The target was the CHAD domain-containing protein from Candidatus Woesearchaeota archaeon.

Target sequence: MATLDDAEGFLVGVENTVKELGEKYNSKQSERVLSSHVWMSDYIDGMVKNKVNRLRDALTTLKDKHVGEFRSVTQFDAIITFCNDISKLLNDINTLYRMRSNYVDIKLKFQYNLPQIEDKIKHMRNRFNIIKGQLTKKTFEYEEDTDWF

Starting minibinder sequence: DEEKKEAYYKAIFGVGTGLEDVDIGIEELEKGLEAGEDEDTFMSKLRSLRKKLNDLAETLDGLPESESVREAREIIEKRLKELDELEEKMKNN

Predicted complex (target, then binder):
Amino acid sequence: MATLDDAEGFLVGVENTVKELGEKYNSKQSERVLSSHVWMSDYIDGMVKNKVNRLRDALTTLKDKHVGEFRSVTQFDAIITFCNDISKLLNDINTLYRMRSNYVDIKLKFQYNLPQIEDKIKHMRNRFNIIKGQLTKKTFEYEEDTDWF
Amino acid sequence: DEEKKEAYYKAIFGVGTGLEDVDIGIEELEKGLEAGEDEDTFMSKLRSLRKKLNDLAETLDGLPESESVREAREIIEKRLKELDELEEKMKNN
């Protein structure tokens, strides 16, 4: 069963893998590399999307575990939606790699999609911190009030 | 098994990043050739890139076969050939 710590580990994974992707994109690049990238598709699918999917699944489990307990259900739904949106934006990029599109098309897709992904990650982090605060506070309050049953 | 998959993806991404560094280095060699760069400096850079390509090939030898690994090997071979051609141009210059 997913824990809050598991979910945060996956969020950190999303943040780090997207940061690495952005750093690679922003480094000096050669035309020779960008047009021939089965390994970029492997990385996007195997690392980045994997972490996004695991975050989504962990938050779905936590949401179901805490049904009806607090307002943070809206925050869970928002992050799950952002995960789905990020996956779609990554799939756009992967489609061009799998099609072996020319370097200009791939570069333009990165320029358009990567800032959107980064923005959604910032919003996910903010909302996750709200959930984390509420669950941590609830855990502390629950431990003090164990005899109510 | 998940740790093994992540190690593979990190390694193949690292090879890809290394090949980008090699491509940037080859562009620098091409510019140096046009600008009349001193042969000792040019050859020092070229040997460094050749070593890096051979090191990347060794990394690939430790990975399970995949389309990415095969493509990376083909690119390494192509780049080593390009370095040989650049070396000939420098010596004939």

All structures and outcomes were predicted by computation; none was measured.

## Variant 1: E71Q

Predicted affinity following E71Q turned out lower, so the starting design remained the running best. Glu71, on binder helix 3, had rested against target Val38, hydrogen-bonded to its backbone and formed a salt bridge with target Arg100. With glutamine, no reliable binding pose emerged. Because glutamine is similar in size but neutral, the negative charge probably mattered here.

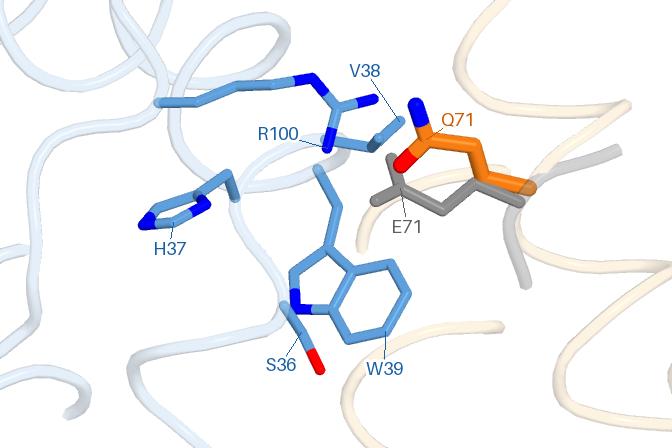
E71Q beside target Ser36, His37, Val38, Trp39 and Arg100, with the old side chain gray, the new one orange and target residues blue. Only one of the repeated predictions is pictured each time, with dashes for its possible hydrogen bonds; the discussion ignores those that don't recur across predictions.

## Variant 2: A72L

For this binder, A72L greatly helped predicted binding and was carried forward. Ala72, on helix 3, had only grazed target Trp39, whereas leucine packed against it, plausibly filling a hydrophobic gap beside the indole ring. Binder Glu71 gained contact with target Ser36 and a hydrogen bond to the Trp39 backbone. Binder Tyr9 also reached target Tyr43, although binder Glu20 lost its packing against target Lys24.

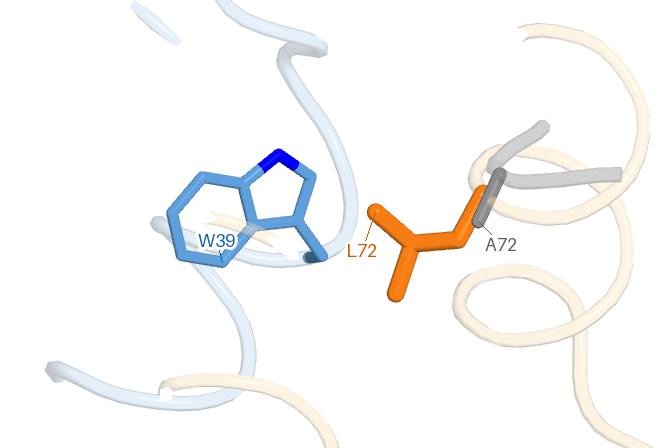
A72L beside target Trp39.

## Variant 3: Y8K and E27A

The computed affinity conferred by Y8K and E27A trailed far behind that of the running best. On binder helix 1, Tyr8 had hydrogen-bonded to target Asp42, while Glu27 had only brushed target Arg32. The variant could not be placed reliably on the target, and this pair alone did not show which mutation was responsible.

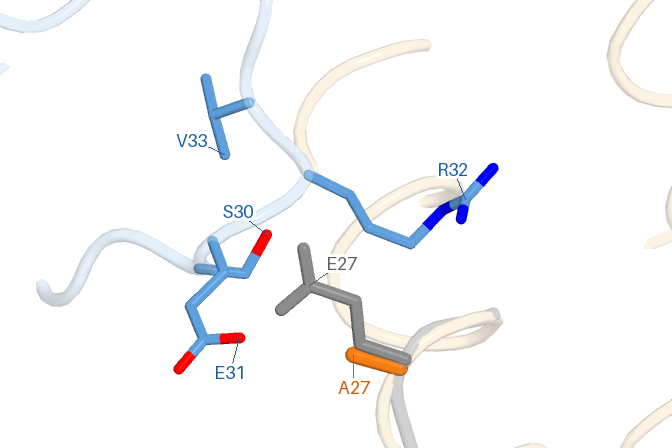
E27A, overlaid on the earlier design's pose, near target Ser30, Glu31, Arg32 and Val33.

## Variant 4: T17P and E27I

Grafting T17P and E27I onto the running best greatly loosened its modelled grip on the target. Binder Thr17 had leaned on target Lys24, and binder Glu27 had lain at the edge of target Arg32. No dependable complex was obtained. Proline may have distorted helix 1, since it cannot donate a backbone hydrogen bond, but its effect was not isolated.

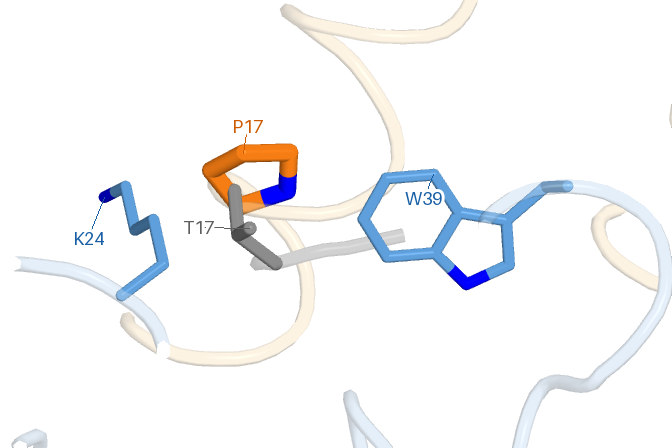
T17P near target Lys24 and Trp39.

## Variant 5: E71K

The E71K variant was expected to bind the target much more weakly than the running best. Binder Glu71 had nestled against target Ser36 and Val38 and hydrogen-bonded to the backbone of His37, Val38 and Trp39 in the same loop. Lysine left the binding mode unresolved. A carboxylate can accept hydrogen bonds from backbone NH groups and a lysine side chain cannot, which may explain the loss.

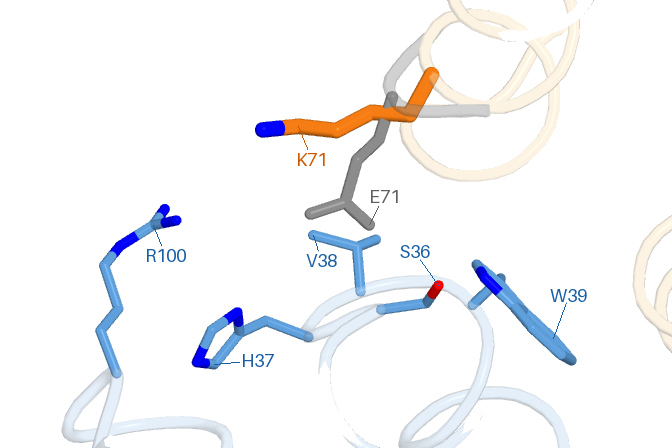
E71K with target Ser36, His37, Val38, Trp39 and Arg100.

## Variant 6: G16M and D23N

Computed affinity following G16M and D23N turned out far lower. On binder helix 1, Gly16 had just reached target Trp39, and Asp23 had lain against target Arg32. The variant had no well-defined position on the target. Added bulk at position 16, lost charge near the arginine, or both could have contributed.

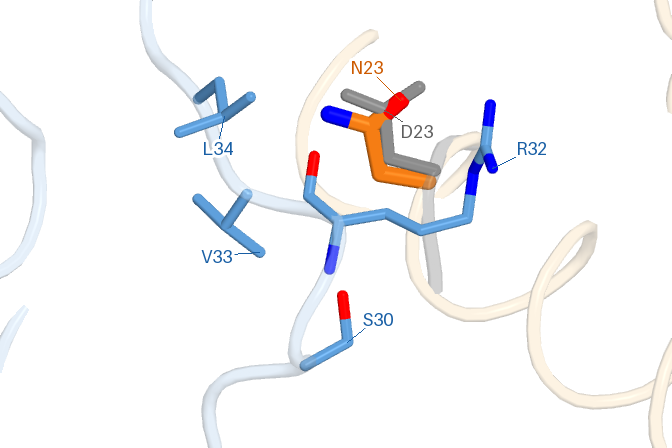
D23N, overlaid on the earlier design's pose, near target Ser30, Arg32, Val33 and Leu34.

## Variant 7: F13L and E71D

Together, F13L and E71D hindered predicted binding. On helix 1, Leu13 retained phenylalanine's contacts with target Lys24 and Tyr43 but exchanged target Leu21 for target Glu20. Binder Asp71 held on to target Val38 but lost the Ser36 contact and the backbone hydrogen bonds to His37 and Trp39. The shorter acid apparently could not span the target loop, although the cost of that was not isolated.

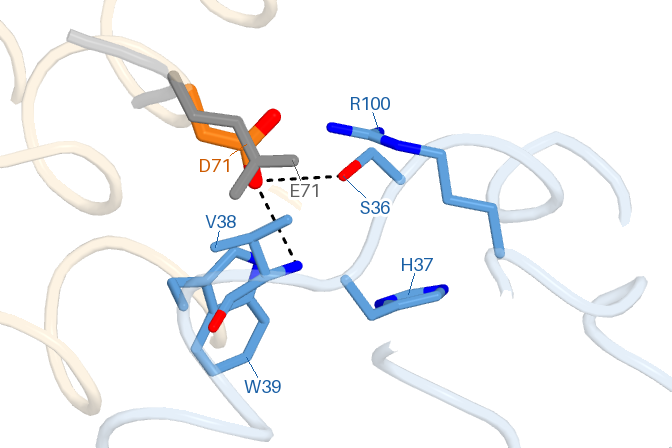
E71D alongside target Ser36, His37, Val38, Trp39 and Arg100.

## Variant 8: Y9R and E27I

The modelled affinity conferred by Y9R and E27I fell far short of that of the running best. Tyr9, on binder helix 1, had covered target Asp42, Tyr43, Gly46 and Met47, while binder Glu27 had scarcely met target Arg32. No trustworthy pose was found. Arginine may have been a poor substitute for the flat ring, but E27I was never tested alone and could have shared responsibility.

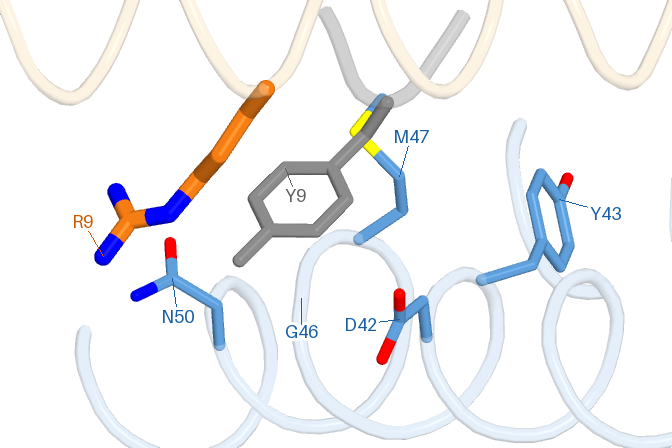
Y9R facing target Asp42, Tyr43, Gly46, Met47 and Asn50.

## Variant 9: Y8K

Introducing Y8K alone into the running best sharply weakened its predicted grip. Binder Tyr8 had hydrogen-bonded to target Asp42, whereas lysine found no consistent partner despite its complementary charge. The rigid ring may have positioned a donor in a way the flexible chain could not. Y8K therefore sufficed for a large loss without E27A.

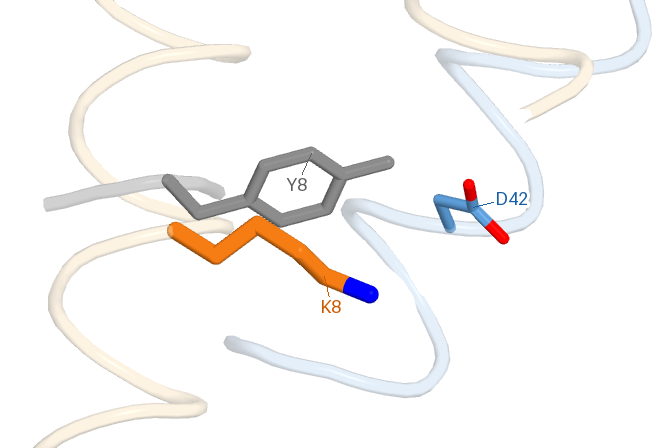
Y8K near target Asp42.

## Variant 10: Y9V

Compared with the running best, the Y9V variant was expected to bind far more weakly. Valine still touched target Tyr43, Gly46 and Met47 but no longer reached Asp42. Packing was also lost between binder Glu6, Thr17 and Glu71 and target Met47, Lys24 and Ser36, respectively. These scattered losses suggested that the larger tyrosine helped seat both binder helices.

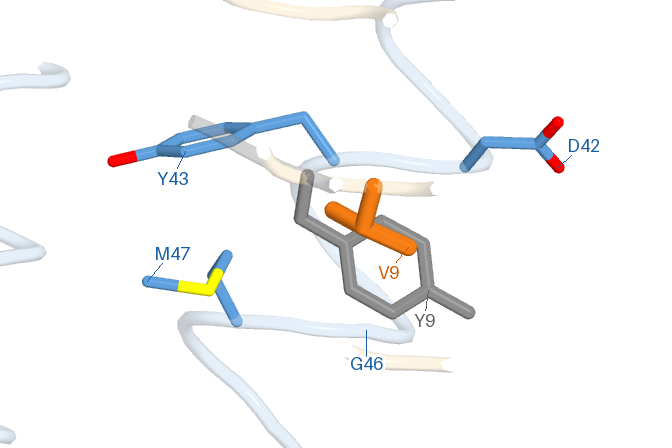
Y9V facing target Asp42, Tyr43, Gly46 and Met47.

## Variant 11: E71T and E82Q

Modelled affinity following E71T and E82Q came out lower. Binder Thr71 merely skimmed target Ser36 and Val38, without glutamate's backbone hydrogen bonds. Further along helix 3, Gln82 lost the salt bridge to target Arg32 and made no lasting contact. Binder Ser68 gained a hydrogen bond to the target Val38 backbone, while binder Tyr8 lost its bond to target Asp42. Removal of either acid could have explained the decline.

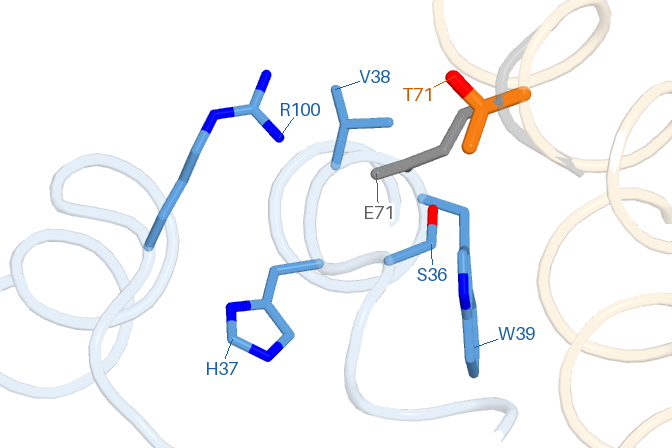
E71T near target Ser36, His37, Val38, Trp39 and Arg100.

## Variant 12: F13L

For this binder, F13L on its own hindered predicted binding. Phenylalanine had contacted target Leu21, Lys24 and Tyr43, and leucine kept only the latter two. This patch appeared to suit the broader aromatic side chain. The result also meant that the decline in variant 7 could not be assigned to E71D.

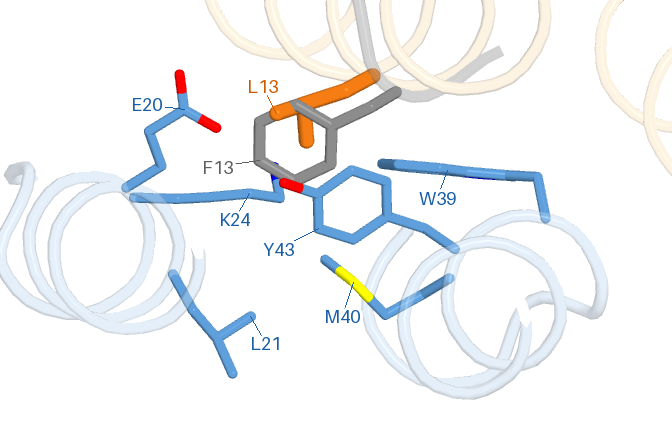
F13L among target Glu20, Leu21, Lys24, Trp39, Met40 and Tyr43.

## Variant 13: E6K

The predicted affinity conferred by E6K trailed that of the running best by a wide margin. Both side chains at this helix 1 position packed against target Met47, but the salt bridge to target Lys51 gave way to two neighboring positive charges. With packing preserved, the switch from attraction to repulsion was the likely cause.

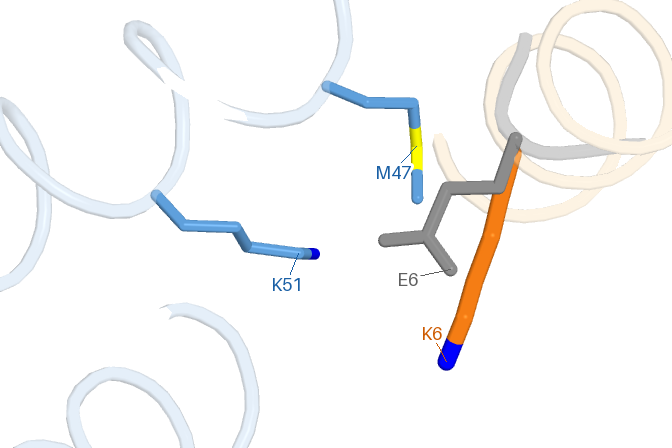
E6K beside target Met47 and Lys51.

## Variant 14: G16W

Grafting G16W onto the running best severely loosened its computed hold on the target. Binder Gly16 had made only marginal contact with target Trp39, and the variant yielded no credible pose, so contacts did not explain the loss. Together with variant 6, the result suggested too little room for a large side chain here.

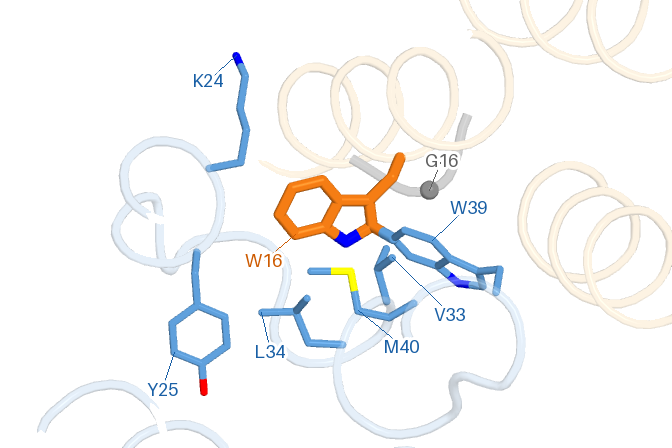
G16W among target Lys24, Tyr25, Val33, Leu34, Trp39 and Met40.

## Variant 15: R79L

The R79L variant was expected to bind more tightly than the running best, and the mutation was carried forward with A72L. Arg79, on binder helix 3, had placed a positive charge close to target Arg32. Leucine packed against that arginine instead, presumably relieving repulsion. On helix 1, binder Leu19 gained contact with target Val33, while binder Glu20 packed against target Ser30 and binder Asp23 hydrogen-bonded to it.

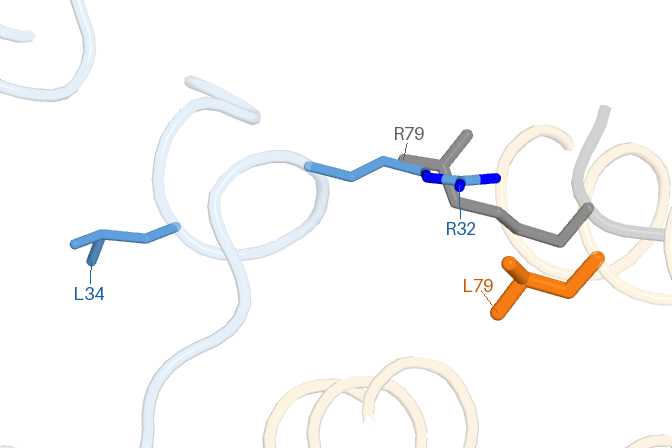
R79L beside target Arg32 and Leu34.

## Variant 16: K78E and E82D

Predicted affinity following K78E and E82D turned out higher, and both mutations were kept. On helix 3, Lys78 had hardly contacted target Arg32, whereas Glu78 formed a salt bridge with it, and Asp82 preserved the bridge made by Glu82. Binder Tyr9 gained a hydrogen bond to target Asp42, and binder Leu79 lost its packing against target Arg32. The added charge pairing was a plausible explanation, but neither mutation was tested alone.

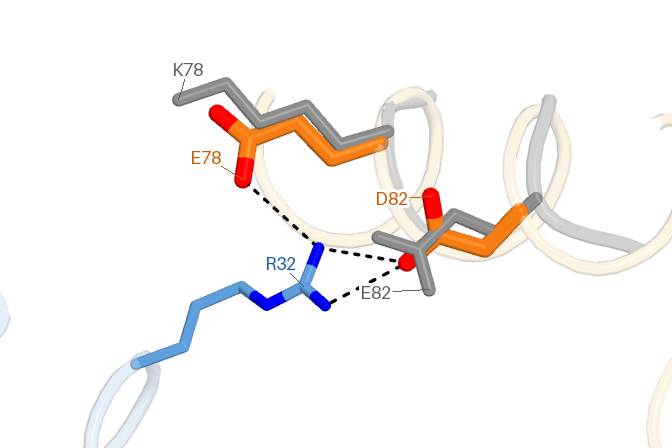
K78E and E82D beside target Arg32.

## Final design

The overall best design carried A72L, K78E, R79L and E82D. It was predicted to bind far better than the starting design, and its interface was modelled with confidence.

Final sequence: DEEKKEAYYKAIFGVGTGLEDVDIGIEELEKGLEAGEDEDTFMSKLRSLRKKLNDLAETLDGLPESESVRELREIIEELLKDLDELEEKMKNN

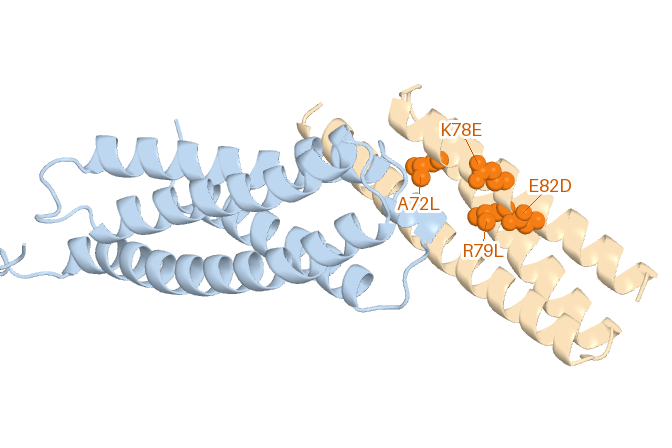
The whole final complex, with the target pale blue, the binder pale orange and side chains that differ from the start as orange spheres.

## What the predictions favored

On binder helix 3, the predictions favored a hydrophobic leucine at position 72 against target Trp39, and glutamate at 71, which had both the charge and the reach to engage the target's His37–Trp39 backbone. Around target Arg32, they favored an acidic surface free of competing positive charge: leucine at binder position 79 and, as a pair, Glu78 and Asp82.

On binder helix 1, they favored an acid at position 6 opposite target Lys51, tyrosine at 8 near target Asp42, tyrosine at 9 across the target helix from Asp42 to Met47, and phenylalanine at 13 against target Leu21 and Tyr43.

The predictions disfavored lysine at binder positions 6, 8 and 71, loss of charge at 71, smaller aliphatic replacements at 9 and 13, and bulk at Gly16. Proline at 17 and replacements of binder Asp23 or Glu27 appeared only in unfavorable pairs, so their individual effects remained unresolved.